# Nanobody edits against a bacterial enamine/imine deaminase

The target is a bacterial enamine/imine deaminase.

Target sequence: MSKKEILNTDKAPAAIGPYNQAIKAGNTLYVSGQIPLVPETMELISTGVKDEAHQVLKNVEAILSNAGYSFQDVVKASIFLSDMDNFALVNEVYAEYFKEAQPARECVAVKTLPKNVNVEISVIAWKD

Starting nanobody, numbered sequentially like the target: QVQLVESGGGLVRPGGSLRLSCAASGSISSLASVGWYRQAPGKQRELVARINKYGTIVYADSVKGRFTISRDNAKNAVYLQMNSLKPEDTAVYYCNAYEDEFGEDSYWGQGTQVTVSS

Predicted complex (target, then binder):
Amino acid sequence: MSKKEILNTDKAPAAIGPYNQAIKAGNTLYVSGQIPLVPETMELISTGVKDEAHQVLKNVEAILSNAGYSFQDVVKASIFLSDMDNFALVNEVYAEYFKEAQPARECVAVKTLPKNVNVEISVIAWKD
Amino acid sequence: QVQLVESGGGLVRPGGSLRLSCAASGSISSLASVGWYRQAPGKQRELVARINKYGTIVYADSVKGRFTISRDNAKNAVYLQMNSLKPEDTAVYYCNAYEDEFGEDSYWGQGTQVTVSS
């Protein structure tokens, strides 16, 4: 029985730093915070906060799918914003992906996000 | 500003091997992450392999088991060893680097042509 499993996919942005895209420990999947990098090019989305949020959630989806999970399995979502004024726009996009199952959630604004992006989202997923 | 130079492309028969090299204008050991991408005519650019300075490697599914990415700080280069080459590997291969984990910019080389044909 493996204690934890390292999971990486080329359908999400490759790790730049000392982390993996996800770690599965038993039935629980921990997904690293995603920013709006395009996996194929490693370029940032810069066309607006909603476009950033979409790319972030597509990256999360790719990591979940690679591990055999879906958004319905997400039990915790952490949303990090560059400015709380962006919350309404980000929330509209977030709601599209979490329509059927809503996890526990936190949302905060921070001073600076990696690569000076406006949205970062991490999730914890579980299923039996 | 980081400048990247690819070398090692060429014409090779199916089943052959090539080794691509990516050299940086400064020290390759100072770059957080370096990767190889490729673009065939009429297709979108796609990841081939990426290595960070902590040793984490990602390969595209299409190249796993055939290609090996490596980082050689003493020779100041990142290599892509391409074995068992197939016609579908024909593309321009690009090196890409992020200088640090948190900065906005990445840098691209000019590319090197790999052609696999009879």
């Amino acid at each position: 029985m493996s204690k934890k499993e390292i999971l990486n996919t080329d359908k999400a942005p490759a790790a730049i730093g000392p982390y993996n895209q996800a770690i599965k420990a038993g039935n629980t999947l921990y997904v690293s915070g995603q920013i709006p990098l395009v996996p194929e090019t490693m370029e940032l989305i810069s066309t607006g906060v909603k476009d950033e949020a979409h790319q972030v959630l597509k990256n999360v989806e790719a990591i979940l799918s690679n591990a055999g999970y879906s958004f319905q399995d997400v039990v915790k979502a952490s949303i990090f914003l560059s400015d709380m004024d962006n919350f309404a726009l980000v929330n509209e996009v977030y709601a599209e992906y979490f329509k059927e199952a809503q996890p526990a959630r936190e949302c905060v604004a921070v001073k600076t996000l990696p690569k000076n992006v406006n949205v970062e989202i991490s999730v914890i997923a579980w299923k039996d | 500003q980081v400048q990247l130079v690819e070398s090692g492309g060429g014409l090779v028969r199916p089943g052959g091997s090539l080794r691509l090299s990516c050299a940086a204008s400064g020290s390759i050991s100072s770059l957080a992450s370096v990767g190889w991408y490729r673009q065939a005519p009429g297709k979108q650019r796609e990841l081939v392999a990426r290595i960070n300075k902590y040793g984490t490697i990602v390969y595209a599914d299409s190249v796993k088991g055939r290609f090996t990415i490596s980082r050689d700080n003493a020779k100041n280069a990142v290599y892509l060893q391409m074995n068992s080459l197939k016609p579908e590997d024909t593309a321009v291969y690009y090196c890409n680097a992020y200088e640090d984990e948190f900065g906005e910019d990445s840098y691209w080389g000019q590319g090197t042509q790999v052609t696999v044909s009879s």

All structures and binding effects described here are predicted by computation, and none has been measured.

## V58L and Y98W

With V58L in CDR2 and Y98W in CDR3, predicted binding is improved over the starting design. The binder's Val58 lies against target Asp10 and Ala14, and the longer leucine also reaches Asn8 and Thr9. Binder Trp98 keeps the tyrosine's contact with target Lys115 but loses those with Ile16 and Met42, including a hydrogen bond to the Met42 backbone. Leucine's wider coverage may explain the gain, although neither edit is isolated. This mutant becomes the incumbent, the design to which further edits are applied.

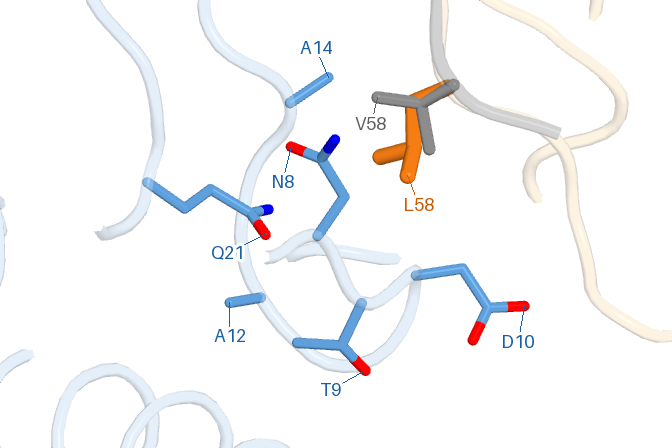
V58L near target Asn8, Thr9, Asp10 and Ala14, with the old side chain gray, the new one orange and target residues blue. These views use one predicted model apiece and draw its polar contacts as dashes; a bond that most other predictions lack is treated as absent in the text.

## W98E

Predicted binding is essentially unchanged by W98E. The glutamate replaces tryptophan's packing against target Lys115 with a salt bridge and also contacts Ile16, while binder Glu101 loses its backbone hydrogen bond to Lys115. These changes may offset each other. The incumbent keeps Trp98.

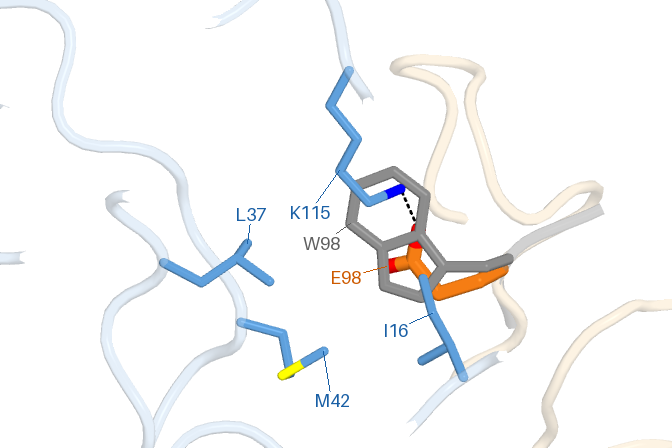
W98E with target Ile16, Leu37, Met42 and Lys115.

## F102L and E104W

Combining F102L and E104W in CDR3 greatly reduces predicted binding. In the incumbent, binder Phe102 rests on target Pro114 and pairs its backbone with that of Lys115, while binder Glu104 contacts Lys115 and hydrogen-bonds to Asn116. The mutant cannot be placed reliably. Losing either the ring against proline or the polar partner for asparagine could be responsible, and both edits are dropped.

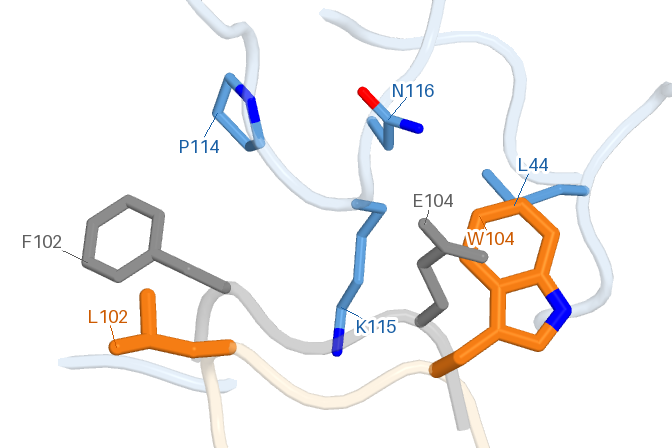
F102L and E104W near target Pro114, Lys115 and Asn116.

## L58F

L58F alone leaves predicted binding greatly reduced. Binder Leu58 fits against target Asn8, Thr9, Asp10 and Ala14, whereas the phenylalanine mutant has no dependable binding geometry. A larger, rigid ring may not fit a surface that accommodates an aliphatic chain. Leucine stays.

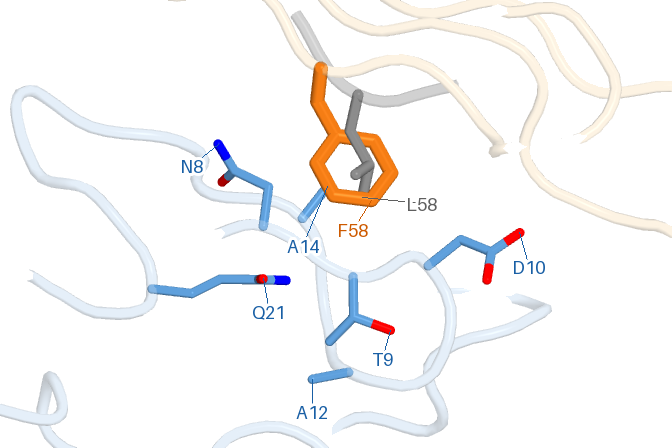
L58F beside target Asn8, Thr9, Asp10 and Ala14.

## S33L and Y54G

The mutant carrying S33L in CDR1 and Y54G in CDR2 shows a large reduction in predicted binding. Binder Ser33 normally touches target Ile16, and binder Tyr54 covers Gly17 and Pro18. Leucine might crowd the first site, and glycine removes the ring from the second, but the mutant's placement is too uncertain to distinguish these effects. Neither edit is kept.

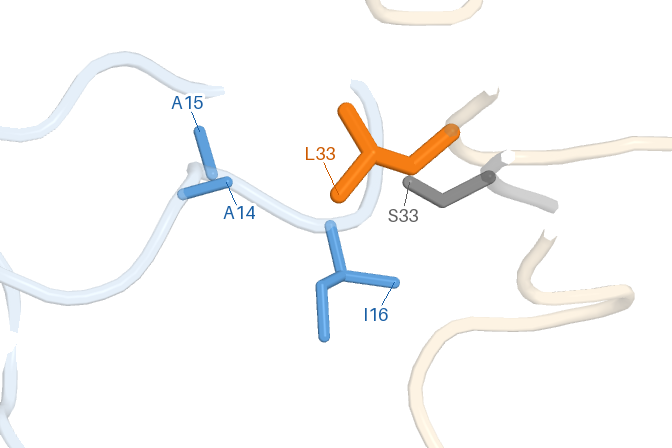
S33L with target Ala14, Ala15 and Ile16.

## E101D and F102P

Predicted binding is sharply reduced when E101D accompanies F102P in CDR3. Binder Glu101 lies against target Ile16 and Gly17, and both it and Phe102 hydrogen-bond to Lys115 through their backbones. Aspartate shortens the side chain, while proline restricts the backbone and lacks an amide hydrogen. Either could disturb the loop, though no reliable model of the complex confirms this. The incumbent stands.

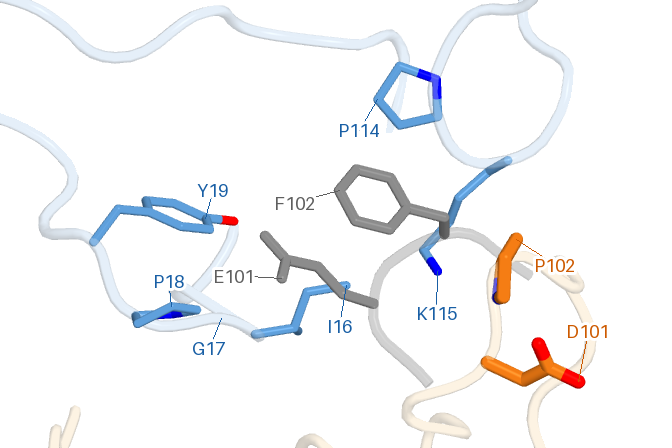
E101D and F102P laid onto the incumbent's pose, near target Ile16, Gly17, Pro114 and Lys115.

## E101R

On its own, E101R greatly reduces predicted binding. The mutant finds no credible arrangement to replace that of binder Glu101 between target Ile16, Gly17 and Lys115. Arginine is longer and brings positive charge near the lysine, so crowding and repulsion are both plausible causes. Glutamate is retained.

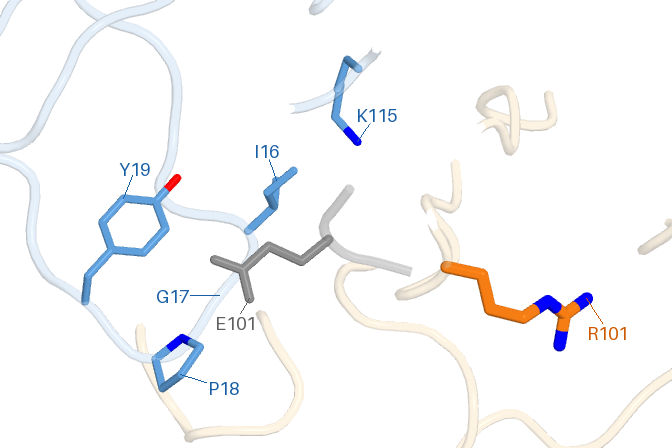
E101R laid onto the incumbent's pose, with target Ile16, Gly17, Pro18 and Lys115.

## S33D and E101R

Pairing S33D with E101R also gives greatly reduced predicted binding. Aspartate puts a charge where binder Ser33 meets the nonpolar target Ile16, and the complex is again unresolved. Because E101R is so damaging alone, this mutant shows only that S33D does not rescue it. Both edits are discarded.

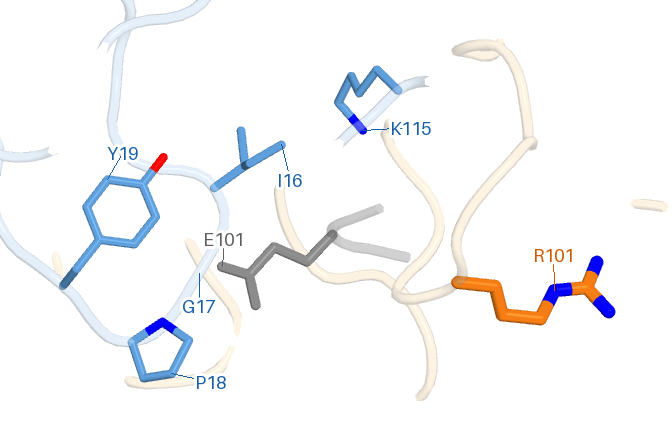
E101R laid onto the incumbent's pose, near target Ile16, Gly17, Tyr19 and Lys115.

## N52D and F102Y

N52D in CDR2 and F102Y in CDR3 together reduce predicted binding severely. Binder Asn52 contacts target Ile16 and hydrogen-bonds to the Gly17 backbone. Aspartate has a similar shape but lacks the amide's ability to donate a hydrogen bond, while tyrosine adds a hydroxyl to the binder ring beside target Pro114. With no trustworthy pose, the loss cannot be assigned to either edit, and neither is adopted.

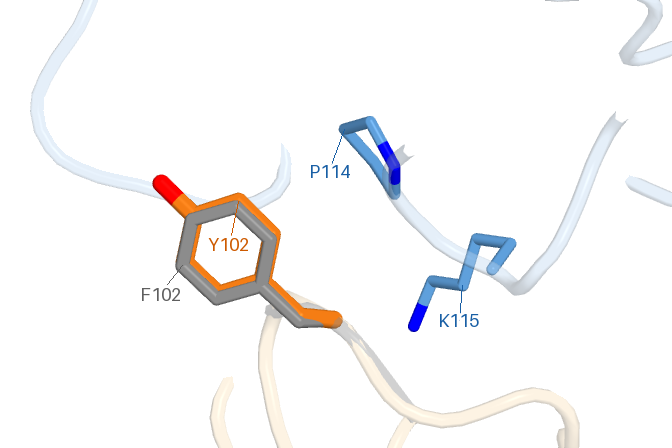
F102Y beside target Pro114 and Lys115.

## Y54Q and G103L

With Y54Q and G103L, predicted binding is reduced. Glutamine removes the binder's aromatic face from target Gly17 and Pro18. Leucine adds bulk at binder Gly103, a CDR3 residue whose backbone hydrogen-bonds to target Lys115. Poorer packing or an altered loop shape could follow, but the mutant's position on the target is uncertain. The incumbent is retained.

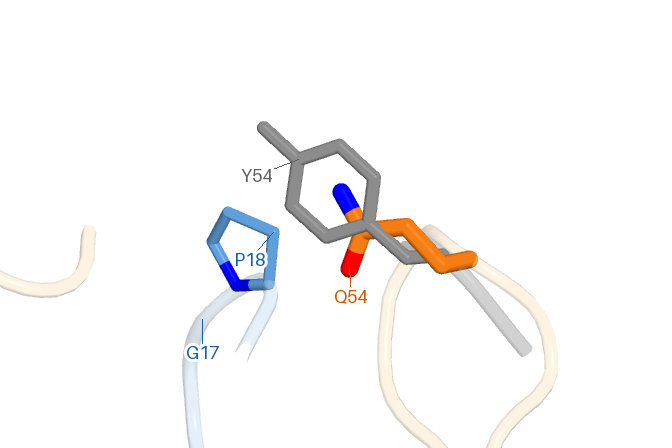
Y54Q with target Gly17 and Pro18.

## L58V and W98F

Introducing L58V with W98F reduces predicted binding. Binder Val58 touches only target Ala14, giving up Asn8, Thr9 and Asp10. Binder Phe98 keeps the contact with target Lys115 and adds Ile16 and Met42. Since position 98 tolerates a change as large as glutamate, the shorter side chain at 58 is the likelier cause, though it is not isolated. Leu58 and Trp98 remain.

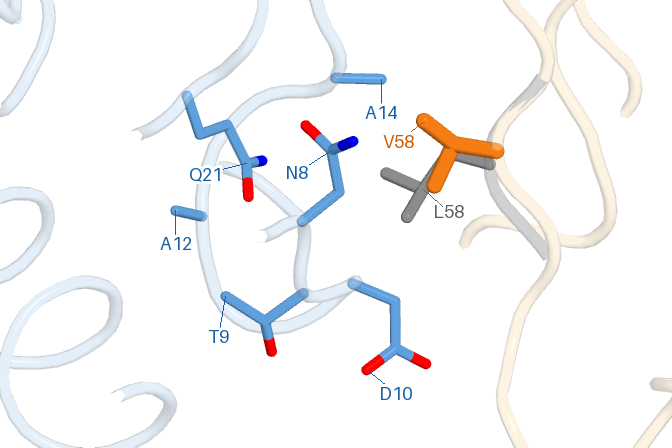
L58V near target Asn8, Thr9, Asp10 and Ala14.

## E101G and G103R

A large reduction in predicted binding follows E101G and G103R. Glycine removes the binder side chain lying against target Ile16 and Gly17, and arginine adds bulk and positive charge where the binder backbone meets target Lys115. Either might destabilize the CDR3 contacts, but the complex is not modelled with confidence. Neither edit carries forward.

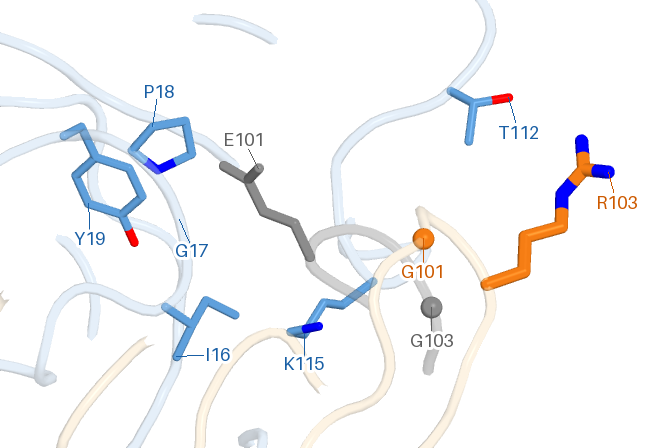
E101G and G103R laid onto the incumbent's pose, with target Ile16, Gly17, Thr112 and Lys115.

## R50L

The CDR2 edit R50L improves predicted binding. Binder Arg50 contacts target Ala14 without forming a salt bridge, whereas leucine contacts both Ala14 and Ile16. A compact hydrocarbon probably suits this nonpolar patch better than a charged group that is costly to shield from water. In the binder framework, Gln44 gains a contact with target Thr41, and Tyr37 loses one with target Glu40. The mutant becomes the incumbent.

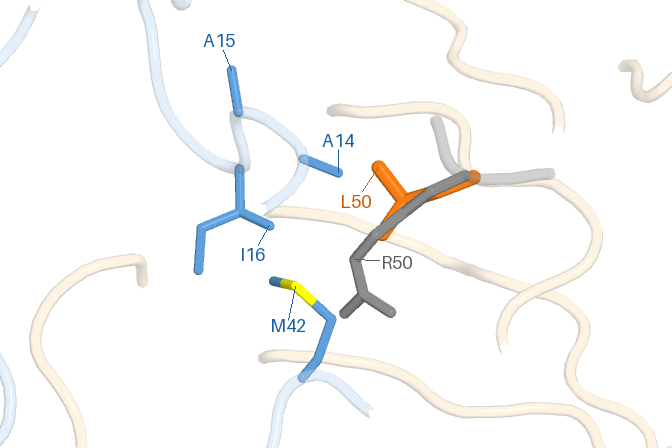
R50L with target Ala14, Ala15, Ile16 and Met42.

## T56V and G103L

Predicted binding is reduced by T56V in CDR2 combined with G103L. Binder Thr56 only grazes target Asn20, and valine's contacts are more widespread but still faint. Binder Leu103 keeps the backbone hydrogen bond to target Lys115 and reaches Ile16, Leu37 and Met42, while binder Trp98 also gains Met42.

However, binder Tyr37 and Gln44 lose target Thr41, and binder Leu47 loses its backbone hydrogen bond with target Glu40. The added CDR3 packing may come at the expense of these framework contacts. The pair is not kept.

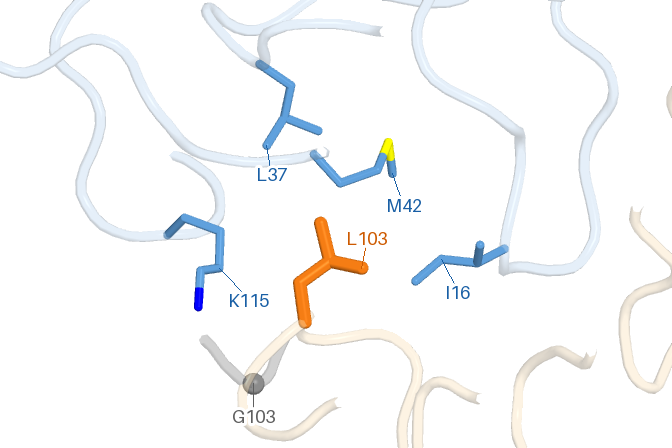
G103L with target Ile16, Leu37, Met42 and Lys115, the old binder laid onto the new pose.

## N52F and G103A

The N52F and G103A mutant has greatly reduced predicted binding. Binder Phe52 contacts target Ala14, Ile16 and Met42 but cannot make asparagine's hydrogen bonds to the Ala15 and Gly17 backbones. Binder Ala103 loses its hydrogen bond to target Lys115 and only brushes that residue.

The nanobody also shifts, gaining some contacts around target Thr41 and Met42 but breaking those of its Ser33, Gln44 and Leu47. New nonpolar contacts apparently fail to compensate for the lost hydrogen bonds. The incumbent stands.

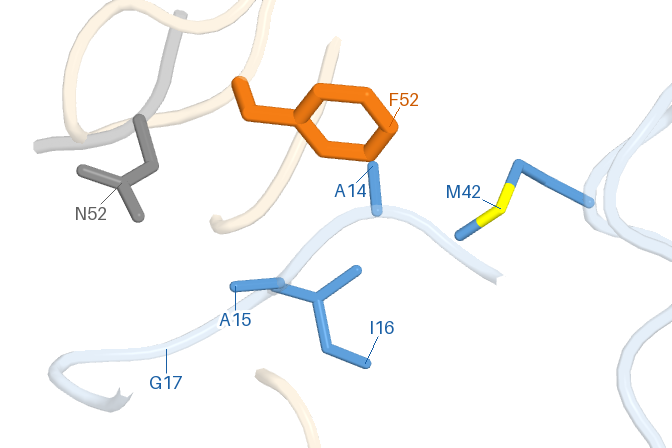
N52F near target Ala14, Ala15, Ile16, Gly17 and Met42.

## S33L and E104K

Together, S33L and E104K leave predicted binding much reduced. Leucine again enlarges the binder residue next to target Ile16. Lysine reverses the charge of binder Glu104 beside target Lys115 and Asn116, where it could be repelled. No reliable pose separates these explanations, and both edits are dropped.

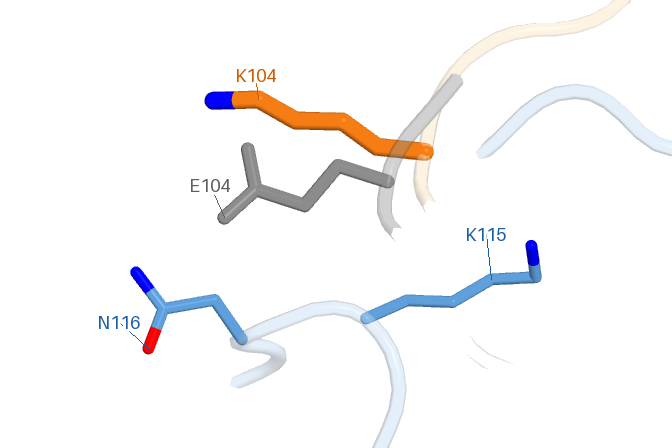
E104K beside target Lys115 and Asn116.

## Y54W and T56V

With Y54W and T56V, both in CDR2, predicted binding is improved. Binder Trp54 covers target Gly17 and Pro18, as tyrosine does, and binder Val56 stays peripheral, just skimming target Tyr19 and Asn20. Binder Leu58 loses its contact with target Thr9. The contacts do not readily explain the gain. A broader ring over glycine and proline may help, but neither edit is isolated. Both enter the incumbent.

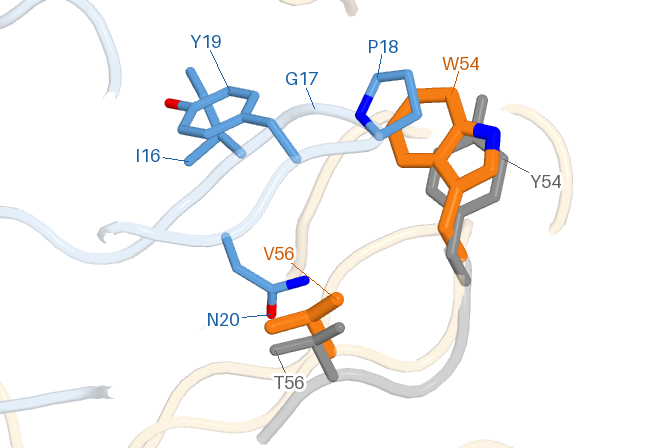
Y54W and T56V with target Gly17, Pro18, Tyr19 and Asn20.

## L50R and E104D

L50R combined with E104D greatly reduces predicted binding. Restoring binder Arg50 gives up the contact with target Ile16, consistent with the earlier benefit of leucine. Binder Asp104 keeps the negative charge but, being shorter, loses the hydrogen bond to target Asn116 and scarcely reaches Lys115. Binder Gln44, Leu47 and Asn52 also lose contacts, while Leu58, Trp98 and Glu101 gain some. Both edits may contribute, and the incumbent is retained.

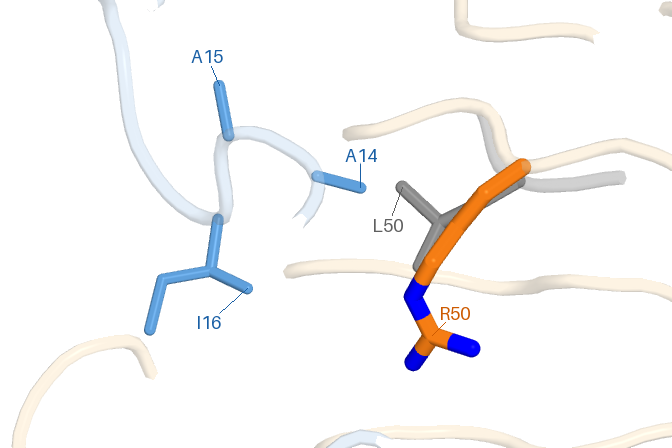
L50R with target Ala14, Ala15 and Ile16.

## The resulting design and the target's preferences

The best design carries R50L, Y54W, T56V, V58L and Y98W. Its predicted binding is greatly improved over the start, and its interface is modelled with moderate confidence.

Final sequence: QVQLVESGGGLVRPGGSLRLSCAASGSISSLASVGWYRQAPGKQRELVALINKWGVILYADSVKGRFTISRDNAKNAVYLQMNSLKPEDTAVYYCNAWEDEFGEDSYWGQGTQVTVSS

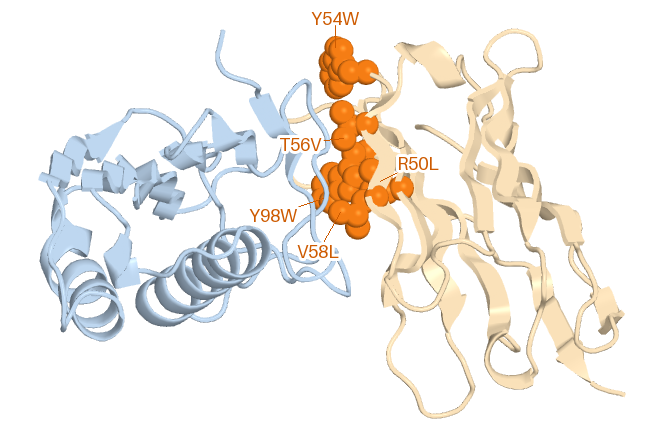
The final complex, with the target pale blue, the binder pale orange and side chains that differ from the start as orange spheres.

Along the target loop from Asp10 to Pro18, the predictions favor well-fitted nonpolar side chains. These are leucine at binder position 50 against Ala14 and Ile16, leucine at 58 against Asp10 and Ala14, and an aromatic ring at 54 over Gly17 and Pro18. They also favor keeping the binder's small Ser33 beside target Ile16, and its Asn52 for hydrogen bonds to the target backbone.

At target Pro114 to Asn116, the predictions favor keeping binder Glu101, Phe102, Gly103 and Glu104. The first three hydrogen-bond to target Lys115 through their backbones, and Glu104 reaches Asn116. Binder position 98 is more tolerant, accepting tryptophan or glutamate. Framework contacts with target Glu40 to Met42 also appear worth preserving.

The clearest things to avoid are arginine at binder positions 50 and 101 and phenylalanine at 58. The predictions also disfavor side chains at 103 and replacements at 33, 52, 102 and 104, although that evidence comes only from paired edits.